# Fitting a nanobody around a loop phenylalanine

A phenylalanine beside a proline in a loop marks this site on the DUF2185 domain-containing protein of Nocardioides bruguierae. The binder was a 120-residue nanobody. Every structure and effect on binding described here was computed, not measured.

Target sequence: MDEEHGAETDPRTDPRTGAGLGVSVSRRVHEGERPGYVVRDEPLGPHDSGWQLLVGDETPAELDDPFAIAVLPLAEVARRWPALAAVLRDGPLGGEWVRDAASGRYVPRPGEA

Starting nanobody: QVQLVESGGGLVQAGGSLRLSCAASGSNYSINAMGWYRQAPGKQREVVATSSIFGLTNYADSVKGRFTISRDNDKNTVDLQMNNLKPEDTADYYCRASATRNYEPLEDYWGQGTQVTVSS

A model of the two together, with the target as the first chain:
């Protein structure tokens, strides 16, 4: 078993190689800040899950710059942040969730229609 | 490391067309967003067109309808078709790419630029 070299991202599940569904995350989330704001929008293509993860206080400039948005495999997001598992499983299109700091749970917000 | 090489710049008369190409190379990196920026003499670098990994494109207002960004993920190239060029489009054009490997930080890469001159 080669844990040092065999633990690389599996191409069959990596959306950057076209194998699976991807989640858009802000640069800050990608670099390790915990997601505080979660949205499910219409997918932009066949490998886009429609999920977006933000810290929650990103500036408009940070959000409008596609070079500041990273993509993670959906399966990796679920493993990295287990508290999101129920939202990712059950959350409807158009939904928004905010992390409650006291409980650590992701609670729905009234969606803007 | 990712290396970006631009090509296709040159001198063209107003109303003409030009196609820029940018090729990204680098093993073990996944190229995320790619795009084109430009900088005219004495001005700040500005965005021209961008393409996300999912194919979402955005354009500066000044080039909408005249420029088209396109991307080939198999070759890791991004092209900018520039039609109906104006003297105001004269600038150095730079390719930008963001890339990452596994859980490492997202990194920005820039090409060295290609000059576009539009004569009236």
């Amino acid at each position: 078993m080669d844990e040092e070299h065999g633990a690389e991202t599996d191409p069959r599940t990596d959306p950057r190689t076209g194998a699976g569904l991807g989640v858009s995350v802000s640069r800050r989330v990608h670099e390790g800040e915990r997601p505080g704001y979660v949205v499910r929008d219409e997918p932009l293509g066949p490998h886009d899950s429609g999920w977006q993860l933000l810290v929650g206080d990103e500036t408009p400039a940070e959000l409008d710059d596609p070079f500041a948005i990273a993509v993670l495999p959906l399966a990796e997001v679920a493993r990295r942040w287990p508290a999101l598992a129920a939202v990712l499983r059950d959350g409807p299109l158009g939904g928004e969730w905010v992390r409650d700091a006291a409980s650590g749970r992701y609670v729905p917000r009234p969606g803007e229609a | 490391q990712v290396q970006l090489v631009e090509s296709g710049g040159g001198l063209v008369q107003a109303g003409g067309s030009l196609r820029l190409s940018c090729a990204a190379s680098g093993s073990n990196y996944s190229i995320n967003a790619m795009g084109w920026y430009r900088q005219a003499p004495g001005k700040q670098r500005e965005v021209v067109a961008t393409s996300s990994i999912f194919g979402l494109t955005n354009y500066a207002d000044s080039v909408k309808g005249r420029f088209t960004i396109s991307r080939d993920n198999d070759k890791n190239t991004v092209d900018l078709q520039m039609n109906n060029l104006k003297p105001e489009d004269t600038a150095d054009y730079y390719c930008r790419a963001s890339a990452t490997r596994n859980y490492e930080p997202l990194e920005d890469y820039w090409g060295q630029g290609t000059q576009v001159t539009v004569s009236s």

Numbering runs sequentially along each chain, without an antibody scheme. At the start, the target's F67 lay against the binder's A33, Y37, T50, R96 and S98, with A33 and T50 also meeting target P66. Each step mutated the baseline, the best design up to that point.

## Step 1: N32Q, S52N and L106F

In CDR1, N32 grazed target I69, A70 and V71, while S52 in CDR2 had no steady partner. L106 in CDR3 rested on target R27, A68 and A70, its backbone hydrogen-bonded to R27. The trio was predicted to benefit binding and became the baseline.

In a shifted pose, Q32 hydrogen-bonded to the target's V71 backbone, and N52 brushed P66 and V71. F106 lay against target R27, H30 and A70, adding a backbone hydrogen bond to E31, while binder Y37 left F67. The longer amide and broader ring may both have helped, but neither was tested alone.

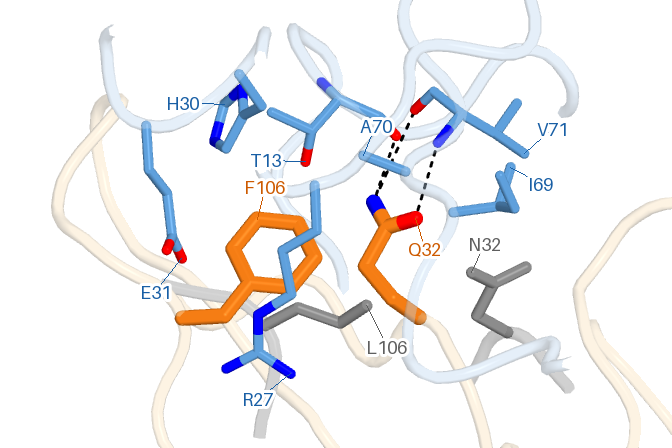
L106F and N32Q, with old side chains gray, new ones orange, and target residues including R27, H30 and V71 blue. Throughout, dashed lines are the polar contacts of just the one model drawn; the text goes by what most predictions agree on, which may be fewer bonds.

## Step 2: T50F, S51D and N58H

Within CDR2, T50 sat on target P66 and F67, S51 skimmed P66, and N58 hydrogen-bonded to the D64 backbone. The computed result was a large loss in binding.

No reliable pose emerged. Phenylalanine may have crowded the target loop, or aspartate may have been poorly accommodated beside it.

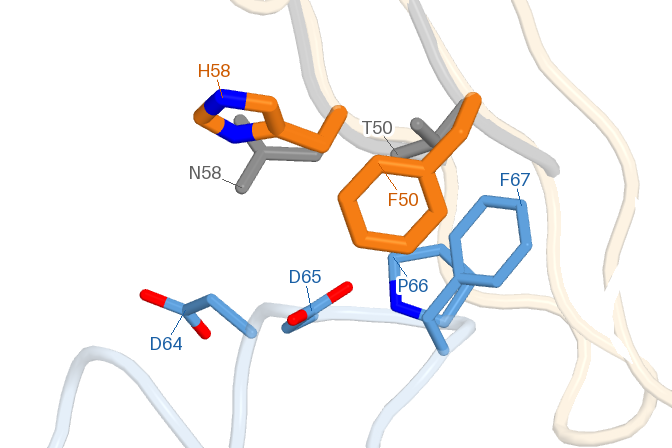
T50F and N58H laid onto the earlier pose, beside target D64, P66 and F67.

## Step 3: F54L

The CDR2 ring of F54 touched target G22, L44, H47, D48 and V71. Leucine left the nanobody binding much more tightly in the prediction, and was carried forward.

L54 kept all those partners except L44, and binder N52 settled against target P66. The gain belonged to this one mutation. A smaller, branched hydrophobe probably fitted this patch better than a rigid ring.

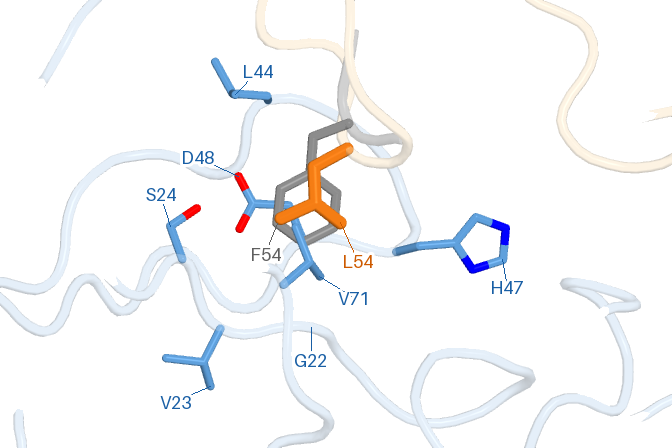
F54L among target G22, L44, H47, D48 and V71.

## Step 4: A33L, L54Q and E104M

A33 in CDR1 met target P66 and F67, L54 occupied the patch around H47 and V71, and E104 in CDR3 grazed H30. The modelled consequence was greatly weakened binding.

The variant could not be placed with confidence. Leucine may have been too large at 33, and glutamine too polar at 54, but their effects could not be separated.

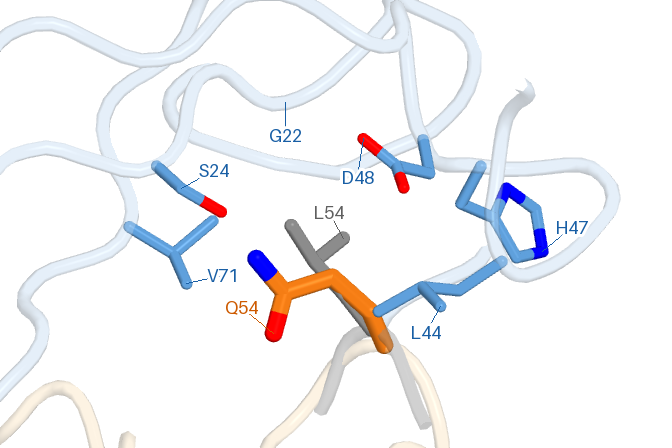
L54Q superimposed on the earlier pose, near target G22, H47, D48 and V71.

## Step 5: N52S, N58L and F106S

N52 rested on target P66, N58 lightly touched D64 and P66, and F106 covered R27, H30 and A70. Together these mutations were predicted to disfavor binding.

S52 still met target P66, L58 lay on D65 and P66, and binder P105 gained E31. S106, however, only brushed target H30. Losing the aromatic surface probably outweighed the added contacts.

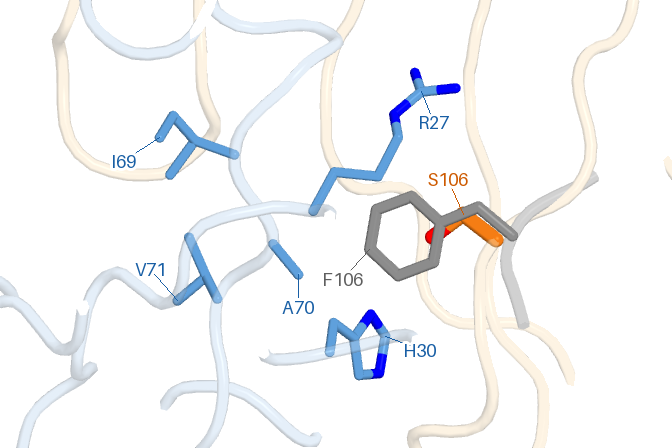
F106S beside target R27, H30 and A70.

## Step 6: N52L, A97M and T100W

N52 leaned on target P66. In CDR3, A97 skimmed target F67 and T100 had no steady contact. The variant was expected to be far less able to bind.

The nanobody adopted a different pose. L52 and M97 kept their predecessors' contacts, but W100 lay on target H47, D48 and V71, the patch L54 had used in the baseline. Tryptophan may have competed with the existing arrangement instead of adding to it.

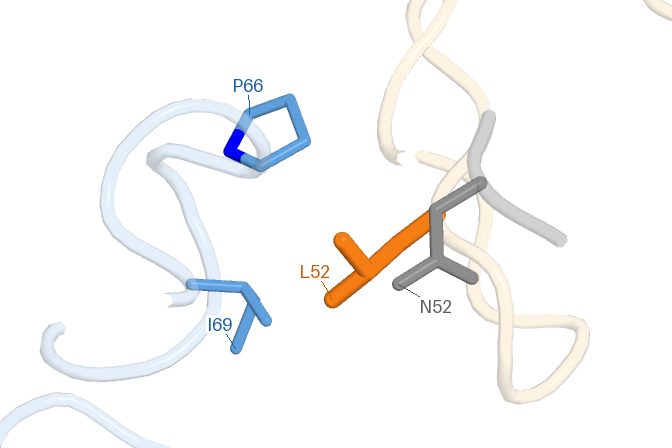
N52L near target P66 and I69, with the old binder laid onto the new pose.

## Step 7: S30I

S30 in CDR1 had no lasting contact with the target in the baseline. For predicted binding, the mutation was about neutral, and it was not kept.

I30 found no steady partner either. A larger hydrophobic side chain presumably offered little without a surface to bury against.

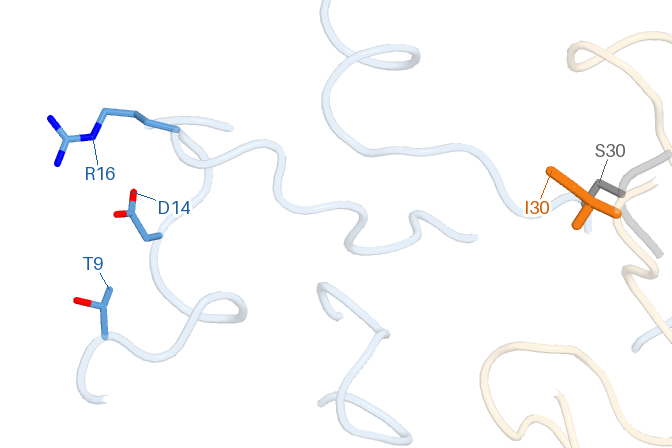
S30I with target T9, D14 and R16.

## Step 8: L54R, L56M and E104Q

L54 touched target G22, H47, D48 and V71, its CDR2 neighbor L56 lay on L44 and P66, and E104 grazed H30. Complex formation suffered a large predicted loss.

R54 made a salt bridge with target D48 and a hydrogen bond to S24, but gave up G22, H47 and V71. M56 met target D64, P66 and I69, and Q104 still grazed H30. Binder N52 and N58 gained hydrogen bonds to the target backbone, while A33 lost P66 and Y103 lost its bond to H30. The new polar contacts perhaps failed to repay the cost of stripping water from arginine and losing leucine's fit.

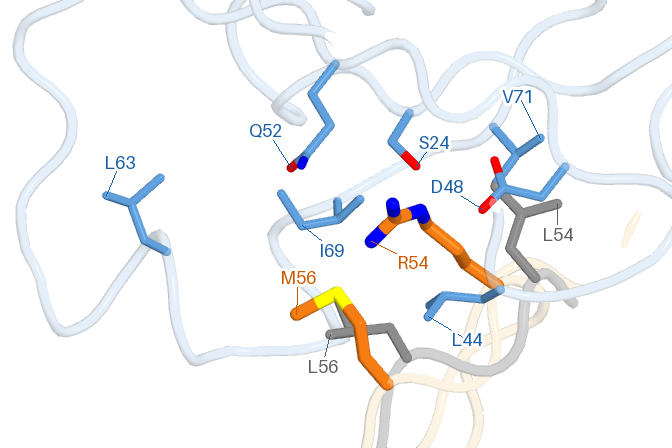
L54R and L56M among target S24, L44, D48, Q52 and I69.

## Step 9: A33M, T50L and N58Q

A33 and T50 both sat against target P66 and F67, with N58 just reaching D64 and P66. The mutations were predicted to leave the nanobody binding far less tightly.

There was no trustworthy pose to inspect. Enlarging both residues facing the proline and phenylalanine plausibly left those rings too little room.

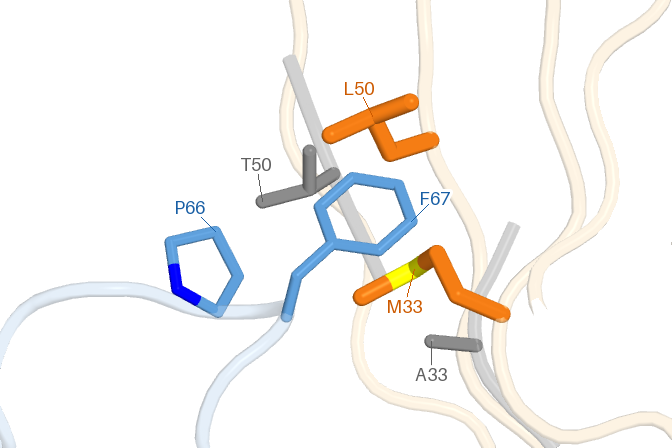
A33M and T50L beside target P66 and F67.

## Step 10: S30Y, N52L and R96L

S30 lacked a steady partner, and N52 touched target P66. R96 in CDR3 lay against target F67, close to the like charge of R27. The computed consequence was much weaker binding.

No dependable pose was found. Removing arginine should have eased repulsion, but any relief may have been outweighed by lost packing on target F67 or by the other mutations.

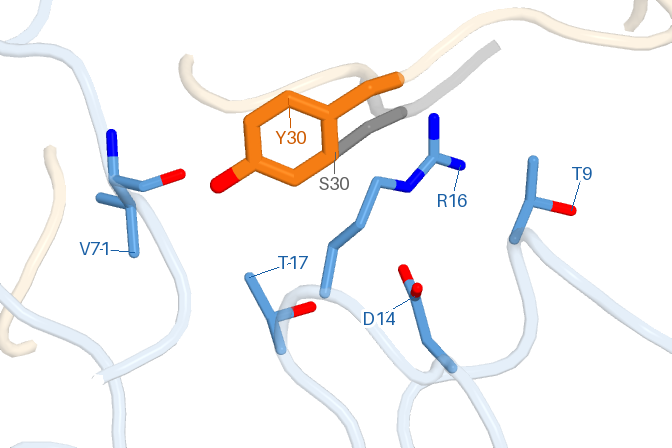
S30Y laid onto the earlier pose, near target T9, D14 and R16.

## Step 11: N28I, N58H and P105Y

N28 in CDR1 had no regular contact, N58 brushed target D64 and P66, and P105 in CDR3 skimmed H30 and E31. This combination favored binding in the model and became the baseline.

The pose shifted, and F106 lost its packing against target R27. H58 kept the same light contacts, while neither I28 nor Y105 steadily touched the target. The contacts did not explain the gain.

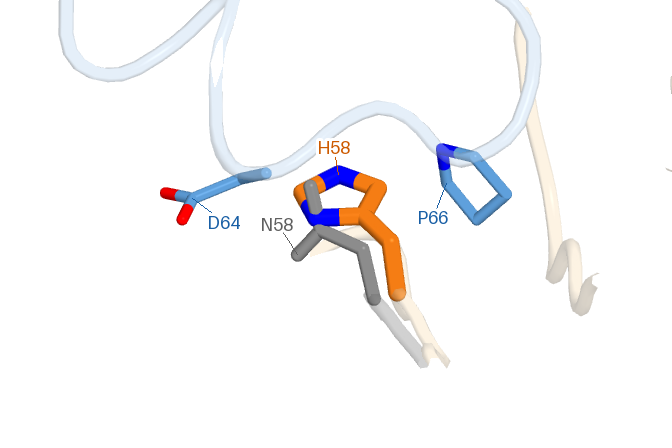
N58H beside target D64 and P66.

## Step 12: Q32L, A33L and G35E

In CDR1, Q32 lay against target V71 and hydrogen-bonded to its backbone, A33 met P66 and F67, and G35 grazed F67. The variant was predicted to be much less able to bind.

Its placement was uncertain. Leucine could not supply the side-chain hydrogen bond of Q32, and added bulk at 33 or charge at 35 may have been unwelcome beside target F67.

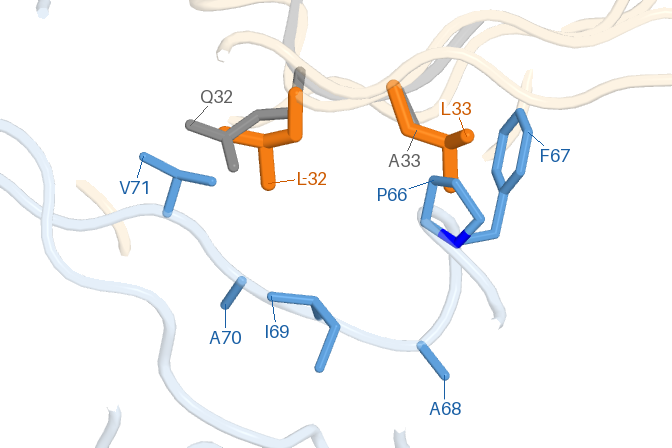
Q32L and A33L overlaid on the earlier pose, by target P66, F67 and V71.

## Step 13: N52L

N52 rested against target P66. On its own, this mutation was highly detrimental to predicted binding.

No convincing pose remained. Serine and asparagine had both been accommodated here, so the position probably suited a compact polar group near the target's loop backbone. N52L may therefore also have contributed to the losses in steps 6 and 10.

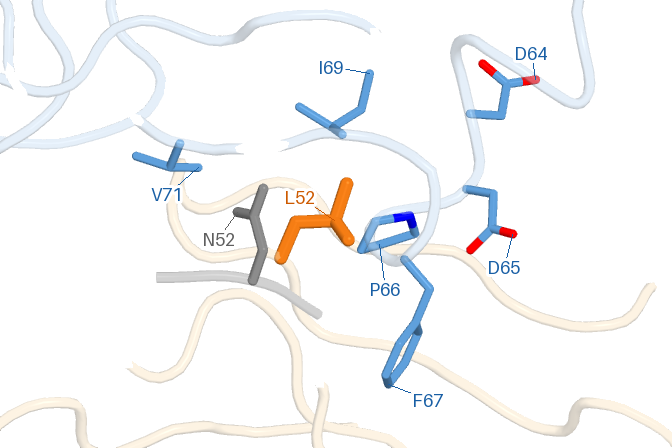
N52L laid onto the earlier pose, near target D65, P66 and I69.

## Step 14: M34I, N102Y and Y103L

M34 in CDR1 brushed target F67, and N102 in CDR3 grazed R80. Y103 lay on target L72 and P73, its backbone hydrogen-bonded to H30 and R80. The modelled outcome was a large loss in binding.

In a shifted pose, I34 still brushed target F67, Y102 skimmed G6, and L103 only grazed H30, E76 and R80. New contacts elsewhere, including a backbone hydrogen bond between L54 and target G45, did not compensate. Losing the Y103 interactions seemed the likeliest cause.

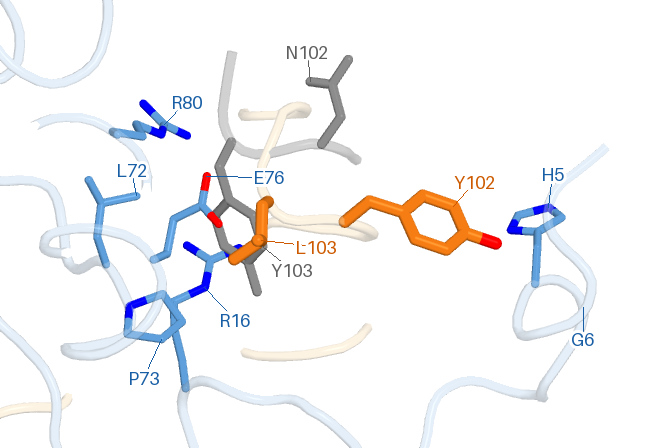
Y103L and N102Y with target G6, L72, P73 and R80.

## Step 15: L56D, Y103P and F106Y

L56 touched target P66, Y103 spanned H30, L72, P73 and R80, and F106 rested on H30 and A70. These mutations were expected to leave the nanobody binding far less tightly.

The complex could not be modelled reliably. Proline removed an aromatic ring and constrained the CDR3 backbone, while aspartate put charge where a hydrophobe had met target P66. Either could have hurt, as could the added hydroxyl at 106.

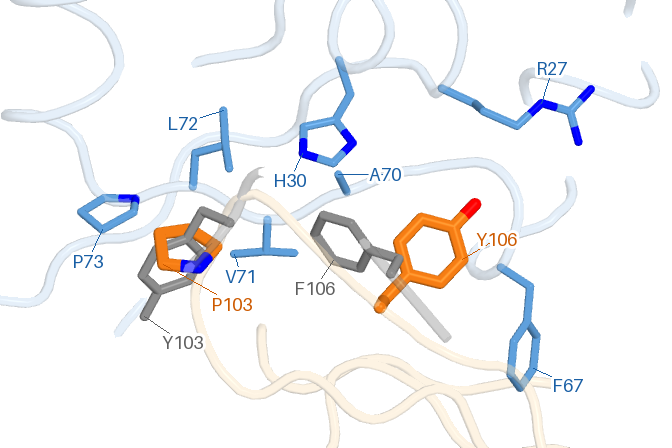
Y103P and F106Y superimposed on the earlier pose, by target H30, A70, L72 and P73.

## Step 16: I53T, L56I and Y103V

I53 in CDR2 sat on target V71 and L56 on P66, while Y103 engaged H30, L72, P73 and R80. The predicted consequence was sharply weakened binding.

The pose shifted, with T53 only grazing target V71 and I56 moving to L44. V103 retained target L72 and the backbone bond to H30, but lost P73 and R80. Reduced hydrophobic coverage in both binder loops was a plausible cause.

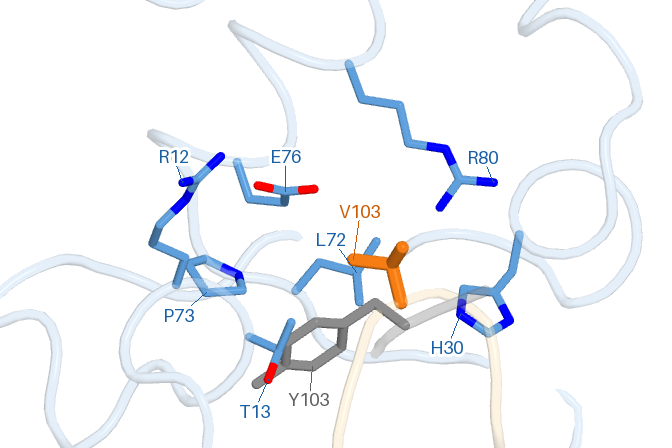
Y103V among target H30, L72, P73 and R80.

## The resulting design and what the target favors

The best design came from step 11 and carried N28I, N32Q, S52N, F54L, N58H, P105Y and L106F. It was predicted to bind far better than the start, with a confidently modelled interface.

Final nanobody: QVQLVESGGGLVQAGGSLRLSCAASGSIYSIQAMGWYRQAPGKQREVVATSNILGLTHYADSVKGRFTISRDNDKNTVDLQMNNLKPEDTADYYCRASATRNYEYFEDYWGQGTQVTVSS

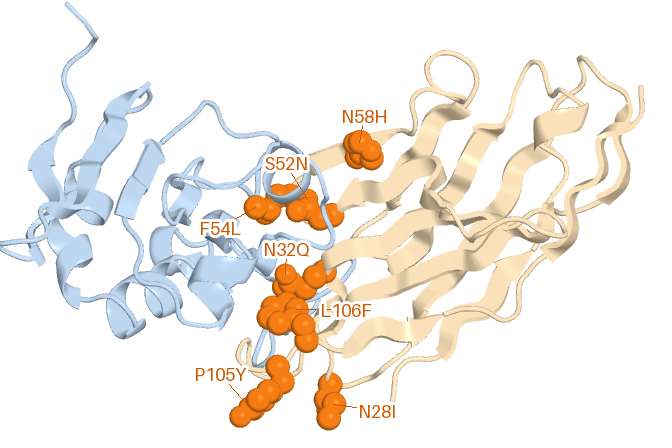
The whole final complex, with the target pale blue, the binder pale orange, and side chains that differ from the start as orange spheres.

The predictions favor a binder that cradles the target's P66 and F67 with small side chains at A33, T50 and S98, supported by R96, L56 and a compact polar N52. Around target V71, they favor Q32 reaching the backbone, a hydrophobic I53, and leucine at 54 against G22, H47 and D48. In CDR3 they favor aromatics, with Y103 on target L72 and P73 and F106 on H30 and A70.

Single mutations give the firmest advice: prefer leucine to phenylalanine at 54, and avoid leucine at 52. Combined mutations argue more tentatively against bulk at 33 and 50, polar or charged residues at 54, and removing the rings at 103 and 106.